The target is a thiamine-binding protein from Bacillota.

Target sequence: MMCGKNPEEHWLSCQLTFCPLGSETFLDEIEEALEIIRQSGLEYEIGSMSTIVKGPGSEVLALLERIAVTMDERGCRFSMPATLSNLCGLQ

Starting nanobody, numbered sequentially along the chain like the target: EVQLVESGGGVVQPGGSLRLSCVASRISVSDNTMAWYRQTPGNQRDWLATISKSGYLNYADSVKGRFTVSRDNAKNTVYLQMNSLRPEDTALYYCRDWGNDYWGQGTLVTVSS

Predicted complex (target, then binder):
């Protein structure tokens, strides 16, 4: 079953973890990434080990790009493993 | 250049309502994620509400249930309907094109008896 589906939008679910590397301010960078997700307008759930984001696929991918570009411009080195699925949850 | 112009601020009593407008030029509000923020002197801008490009809505916990964001694509305008206003809602209110990071100049809301 595909969640939140609009026939024209191709919904995706994304599980991601934003991992700043070698930064003395890593908690600020994590919080900034989480704020980007909160403010995006997409459905999200922030977990202890990862964040799940759901929505139209183009918007989900644009959010990932926004996080990456924002952190790159801040001078933050990071790793951000992300898993995309067209299934919104296991049943 | 992109311009966002907020209006509709004013003085209102506690429990009252206001509707803020943000008129955009050089961008389409229907093609961009649009958001509302507010700021009190000496503080950072606080995020309040977002209407995503596809029309999905998120709200900060502090305003959920009292504020509603919407848009009118024909007028290229984003709205913030503010109900059950409290003195702590007194602030300068900003519209933002979230994806492209353009800001308006703000409209002042004062809630006092």
């Amino acid at each position: 079953m595909m969640c939140g589906k609009n026939p024209e939008e191709h919904w995706l679910s994304c599980q991601l973890t934003f991992c700043p590397l070698g930064s003395e301010t890593f908690l600020d960078e994590i919080e900034e990434a989480l704020e980007i997700i909160r403010q995006s307008g997409l459905e999200y759930e922030i977990g202890s080990m990862s964040t799940i984001v759901k929505g139209p696929g183009s918007e989900v991918l644009a959010l990932l790009e926004r996080i990456a570009v924002t952190m790159d411009e801040r001078g933050c080195r990071f790793s951000m493993p992300a898993t995309l699925s067209n299934l919104c949850g296991l049943q | 250049e992109v311009q966002l112009v907020e209006s509709g601020g004013g003085v209102v009593q506690p429990g009252g309502s206001l509707r803020l407008s943000c008129v955009a030029s050089r961008i389409s509000v229907s093609d961009n994620t649009m958001a509302w923020y507010r700021q009190t002197p000496g503080n950072q801008r606080d995020w309040l509400a977002t209407i995503s490009k596809s029309g999905y809505l998120n709200y900060a916990d502090s305003v959920k249930g009292r504020f509603t964001v919407s848009r009118d694509n024909a007028k290229n305008t984003v709205y913030l309907q503010m109900n059950s206003l409290r003195p702590e809602d007194t602030a300068l209110y900003y519209c933002r094109d979230w994806g492209n990071d353009y800001w308006g100049q703000g409209t002042l809301v004062t809630v006092s008896s």

All structures and outcomes here are computed predictions, untested by experiment.

The first mutant has asparagine in place of the binder's Thr33, tyrosine in place of Thr50 and phenylalanine in place of Tyr56. Think of these substitutions as a large downgrade to predicted binding. Thr50, in CDR2, packs against the target's Gln39 and Gly41 and hydrogen-bonds to the Gln39 backbone, so a ring may crowd it. Phe56 lacks the hydroxyl that reaches the target's Glu9. The mutant has no reliable pose, and the blame cannot be divided.

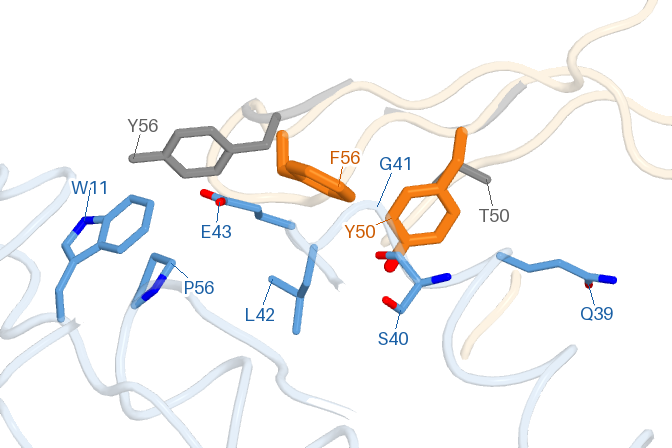
Phe56 and Tyr50 laid onto the earlier pose near the target's Trp11, Gln39 and Gly41, with old side chains gray, new ones orange and target residues blue. Only one of the repeated predictions is pictured each time, with dashes for its possible hydrogen bonds; the text follows the consensus of the predictions, so the two can differ.

Threonine in place of Ser28, arginine in place of Lys53 and leucine in place of Gly99 in the binder are expected to leave affinity intact. Position 28 stays clear of the target, Arg53 rests against the target's Glu59, and Leu99 only grazes its Ala62 and Arg66. Small gains and losses elsewhere may cancel. The starting nanobody remains the best design so far.

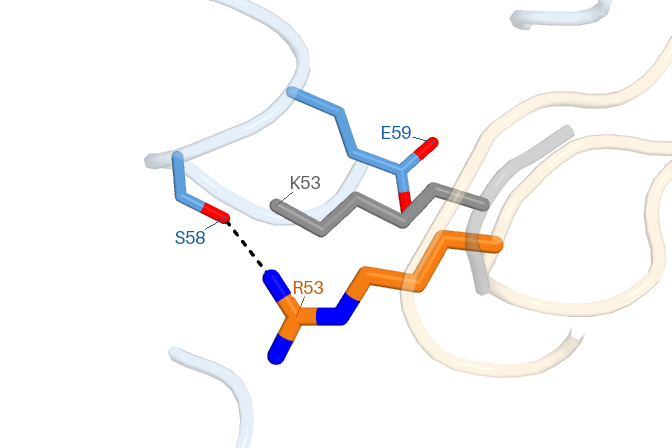
Arginine in place of Lys53, with the target's Ser58 and Glu59.

If the binder takes phenylalanine in place of Trp98 and asparagine in place of Asp101, it is predicted to bind worse. Trp98, in CDR3, lies across the target's Ile36, Gln39, Ser40 and Arg66, whereas Asp101 has no lasting contact. The smaller ring is the likelier cause, although the new pose is too uncertain to show it.

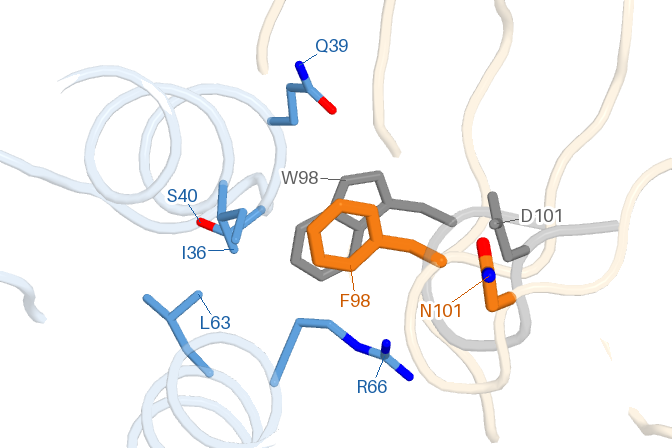
Phe98 and Asn101, with the target's Ile36, Gln39, Ser40 and Arg66.

Think of threonine in place of the binder's Ser52 as a predicted downgrade. The serine sits against the target's Gly41 and hydrogen-bonds to its Glu59. Threonine keeps the hydroxyl, yet no dependable pose emerges, suggesting that its extra methyl is awkward in these surroundings.

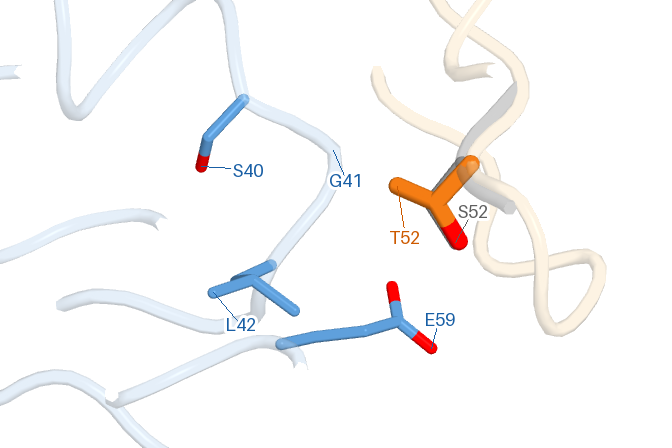
Thr52 laid onto the earlier pose, near the target's Gly41 and Glu59.

Serine in place of Thr33, asparagine in place of Ser54 and phenylalanine in place of Tyr56 in the binder are expected to lower affinity. Ser54 hydrogen-bonds to the target's Glu59 through both backbone and side chain, a geometry that a longer amide may not match. Position 56 again loses its hydroxyl. With the placement unresolved, neither explanation is established.

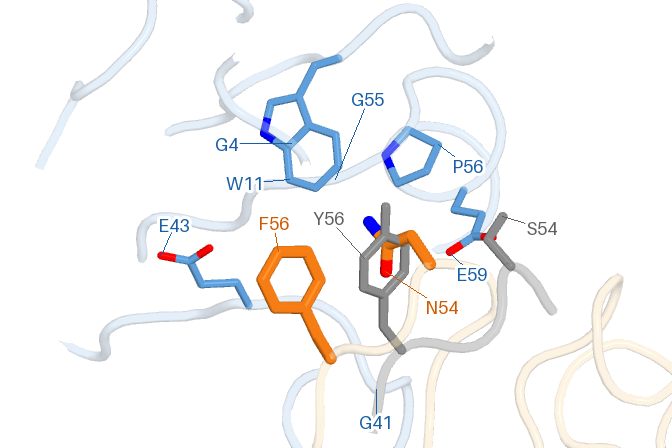
Phe56 and Asn54, with target residues including Trp11, Pro56 and Glu59.

With aspartate in place of Ser52, leucine in place of Tyr56 and leucine in place of Gly99, the binder is predicted to bind far worse. Asp52 would put a negative charge where a hydroxyl meets the target's Glu59, and Leu56 gives up the ring that covers its Trp11 and Pro56. Repulsion is a plausible contributor, but the mutant never settles into a clear pose.

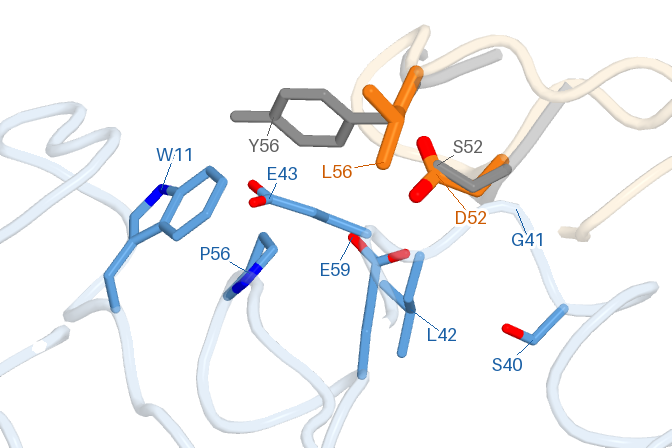
Leu56 and Asp52 laid onto the earlier pose, near the target's Trp11, Gly41 and Glu59.

Think of asparagine in place of the binder's Asp101, on its own, as neutral for predicted binding. Neither side chain holds a contact with the target. This points to Phe98 as the cause of the loss when the two were paired.

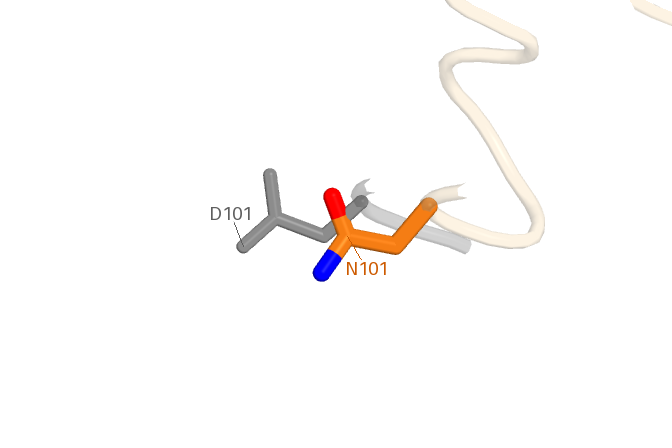
Asparagine in place of Asp101, with no target residue close enough to draw.

Tryptophan in place of Tyr56, lysine in place of Arg96 and leucine in place of Gly99 in the binder are expected to reduce affinity. Lys96 preserves a positive charge at a position close to the target's Arg66, while Trp56 brings a bulkier ring to its Trp11. Leu99 has been tolerated before, so suspicion falls on the other two, though the pose is indeterminate.

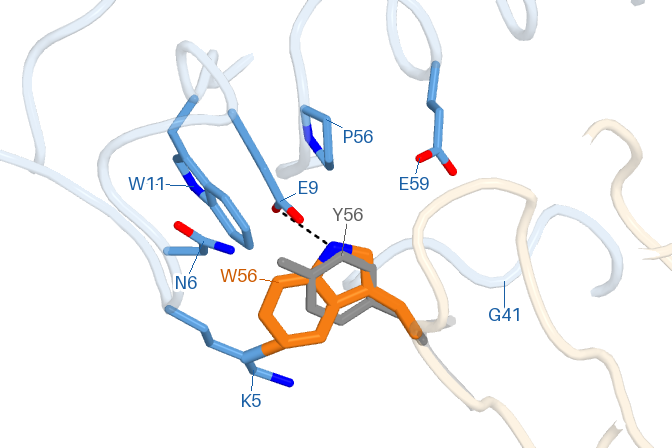
Tryptophan in place of Tyr56, with the target's Glu9, Trp11 and Pro56.

If phenylalanine is put in place of Thr33, the binder is predicted to bind much worse. This CDR1 threonine only brushes the target's Ser40. The mutant has no trustworthy pose, so the interface as it stands may be unable to accommodate the ring.

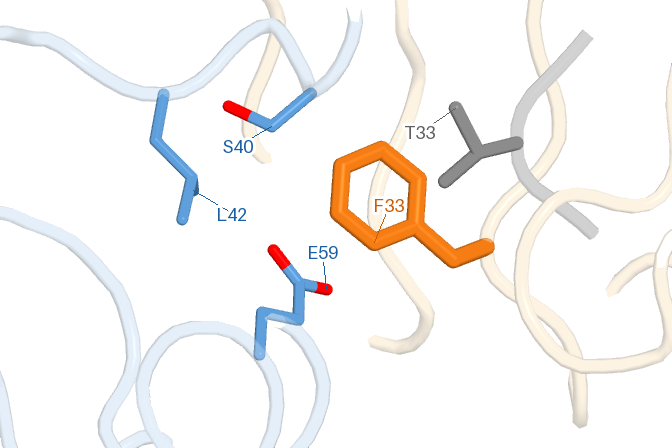
Phenylalanine in place of Thr33, with the target's Ser40, Leu42 and Glu59.

Think of aspartate in place of the binder's Ser54, with phenylalanine in place of Trp98, as a large predicted downgrade. No clear pose survives. Phe98 is already suspect in this background, and Asp54 probably adds to the damage by facing the target's Glu59 with a like charge.

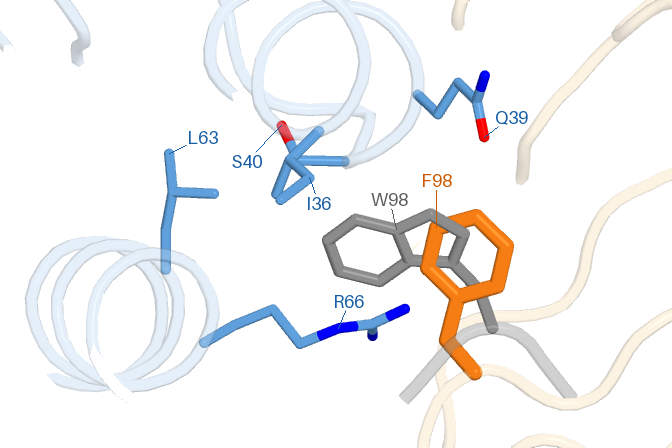
Phe98 laid onto the earlier pose, near the target's Ile36, Gln39, Ser40 and Arg66.

Methionine in place of Tyr56 in the binder is expected to raise affinity. The hydrogen bond to the target's Glu9 goes, but methionine keeps contact with its Trp11 and reaches its Leu42 and Glu43. The binder's Ser54 now packs against the target's Pro56. The tyrosine hydroxyl is thus dispensable, and a flexible, unbranched chain may follow this surface better than a ring or a branched leucine. This mutant becomes the best design so far.

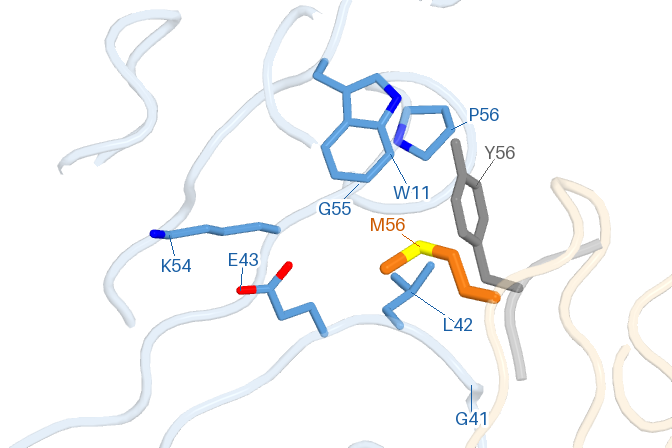
Methionine in place of Tyr56, with the target's Trp11, Leu42, Glu43 and Pro56.

If that binder receives tyrosine in place of Asn32, isoleucine in place of Lys53 and serine in place of Asn58, it is predicted to bind far worse. Asn58 lies on the target's Gly41 and hydrogen-bonds to the backbone of its Leu42, which serine may be too short to reach. Lys53 leans on the target's Glu59, and Asn32 has no steady partner. Without a credible pose, the effects cannot be separated.

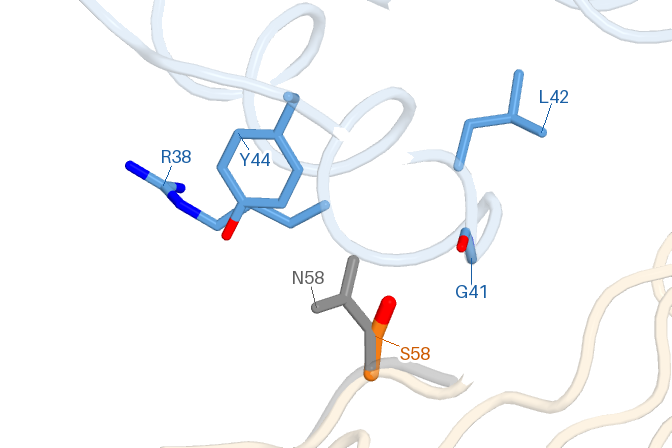
Ser58 laid onto the earlier pose, near the target's Arg38, Gly41 and Leu42.

Think of phenylalanine in place of the binder's Thr33, now alongside Met56, as another large predicted downgrade. The threonine lightly touches the target's Ser40 and Glu59, and the ring again leaves the pose undefined. Met56 evidently does not help it fit.

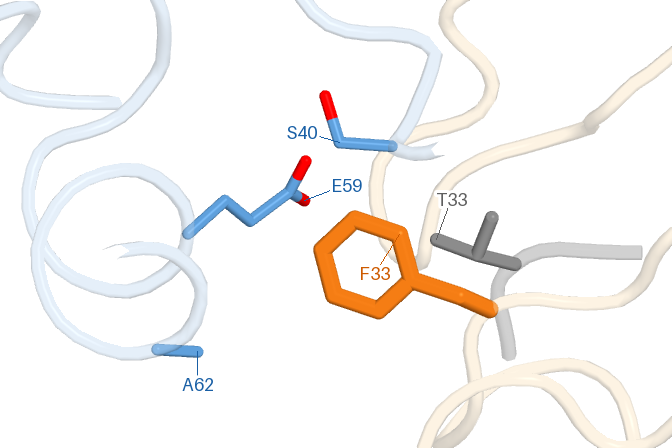
Phenylalanine in place of Thr33, with the target's Ser40, Glu59 and Ala62.

Glycine in place of Ser54 and methionine in place of Leu57 in the binder are expected to lower affinity sharply. Gly54 loses both hydrogen bonds to the target's Glu59 and the packing on its Pro56. Position 57 gives up only a faint contact with the target's Gly41, so losing the serine probably matters most.

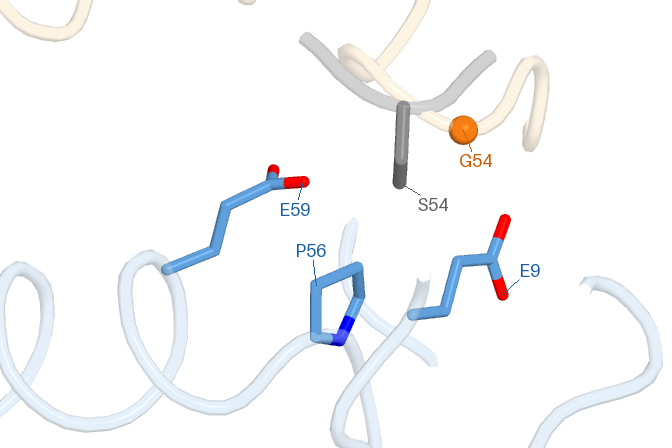
Glycine in place of Ser54, with the target's Glu9, Pro56 and Glu59.

With proline in place of Lys53 and threonine in place of Gly99, the binder is predicted to bind better. Pro53 packs on the target's Glu59 as lysine does, so a positive charge is unnecessary there, and Thr99 just skims its Arg66. The contacts do not explain the gain: the binder's Ser52 actually loses its packing on the target's Gly41, and Asn58 its bond to the target's Leu42. Both substitutions restrict the backbone and may steady their loops. They join Met56 in the best design so far.

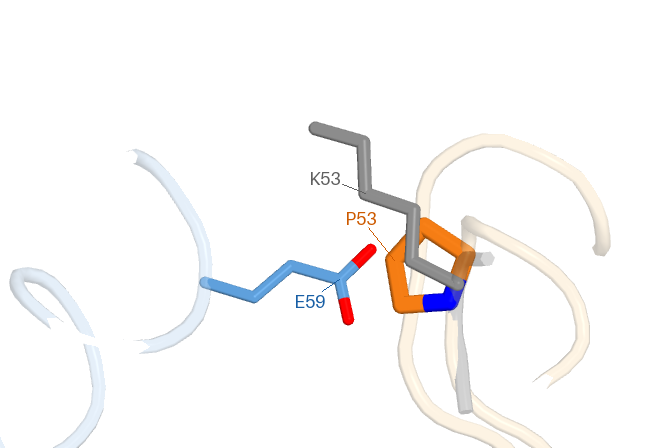
Proline in place of Lys53, with the target's Glu59.

Think of glycine in place of the binder's Ser52, with tryptophan in place of Asn58, as a large downgrade to predicted binding. Glycine removes a hydroxyl bonded to the target's Glu59. Tryptophan replaces a compact amide that lies on the target's Gly41 and here bonds to its Arg38 backbone. Either could account for the loss of a defined pose.

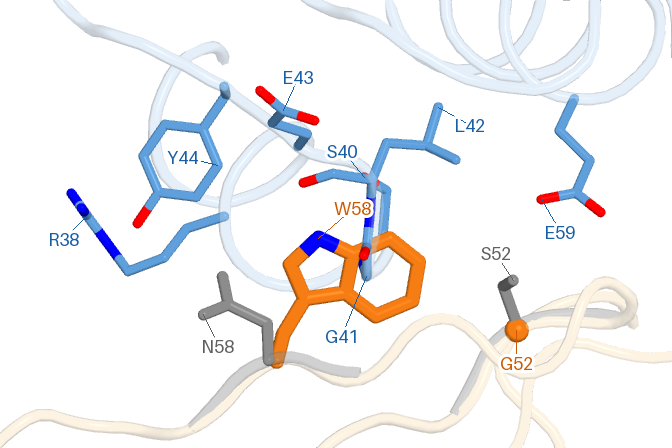
Trp58 and Gly52 laid onto the earlier pose, near the target's Arg38, Gly41 and Glu59.

Phenylalanine in place of Thr33, threonine in place of Ser52 and phenylalanine in place of Trp98 in the binder are expected to raise affinity. Phe33 packs on the target's Ser40, Leu42 and Glu59. Thr52 keeps the hydrogen bond to Glu59 and restores packing on the target's Gly41. Phe98 covers the same four target residues as tryptophan, though its backbone bond to Arg66 is lost.

Each of these substitutions fared badly earlier, alone or in other company. Perhaps the smaller ring at 98 makes room for the larger one at 33, since both meet the target's Ser40, or perhaps Pro53 and Thr99 prepare the loops. No mutant distinguishes these possibilities. All three substitutions are carried into the best design so far.

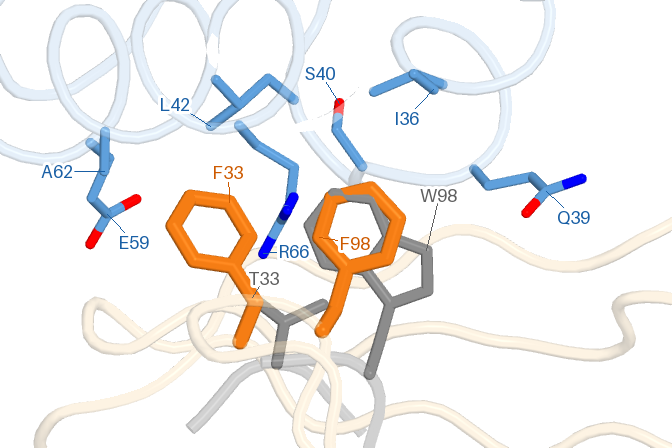
Phe98 and Phe33, with the target's Ile36, Gln39, Ser40, Leu42, Glu59 and Arg66.

If asparagine is put in place of Thr50, the binder is predicted to bind far worse. Asn50 hydrogen-bonds to the backbone of the target's Gln39 and Ser40, but loses threonine's packing on Ser40 and Gly41. The binder's Asn58 also regains a bond to the target's Arg38 backbone. Extra hydrogen bonds apparently cannot make up for a close fit here.

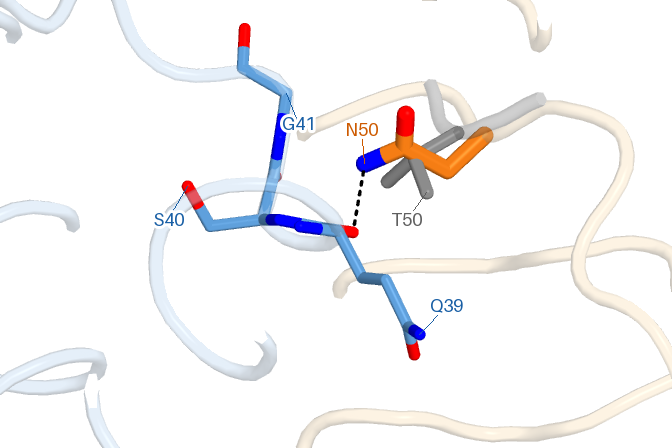
Asparagine in place of Thr50, with the target's Gln39, Ser40 and Gly41.

The best design overall carries Phe33, Thr52, Pro53, Met56, Phe98 and Thr99. It is predicted to bind far better than the starting nanobody, with a confidently modelled interface.

Final sequence: EVQLVESGGGVVQPGGSLRLSCVASRISVSDNFMAWYRQTPGNQRDWLATITPSGMLNYADSVKGRFTVSRDNAKNTVYLQMNSLRPEDTALYYCRDFTNDYWGQGTLVTVSS

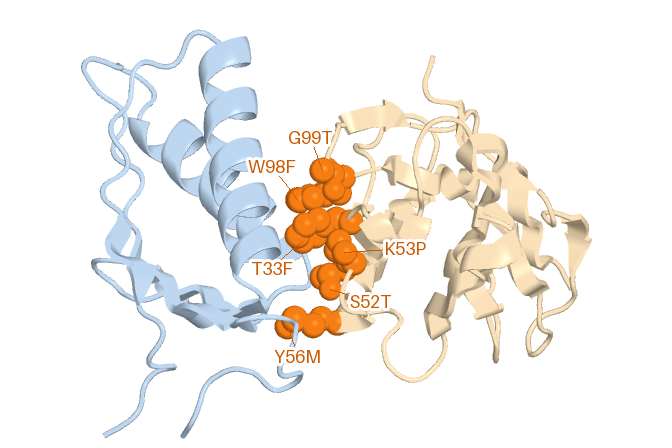
The final complex, with the target pale blue, the binder pale orange and side chains that differ from the start as orange spheres.

The predictions favor a binder that closely surrounds the target's Gln39, Ser40 and Gly41, where a helix runs into a loop. The framework residues Tyr37 and Trp47 pack on and hydrogen-bond to Gln39, while the binder's Thr50 and Asn58 lie against Gly41. Threonine is preferred at 50, and neither shrinking nor enlarging Asn58 appears in a successful mutant.

The target's Glu59 is best met by small hydroxyl side chains at binder positions 52 and 54, with proline packing between them. Aspartate and glycine at those two positions appear only in much poorer mutants and are best avoided. The patch around the target's Trp11 favors flexible methionine at binder position 56. The helical surface from its Ile36 to Arg66 takes an aromatic ring at binder position 98, and in the final model the backbone of Thr99 bonds to Arg66. Phe33, Thr52 and Phe98 are favored as a set, in the presence of Pro53, Met56 and Thr99, and should not be assumed to help one at a time.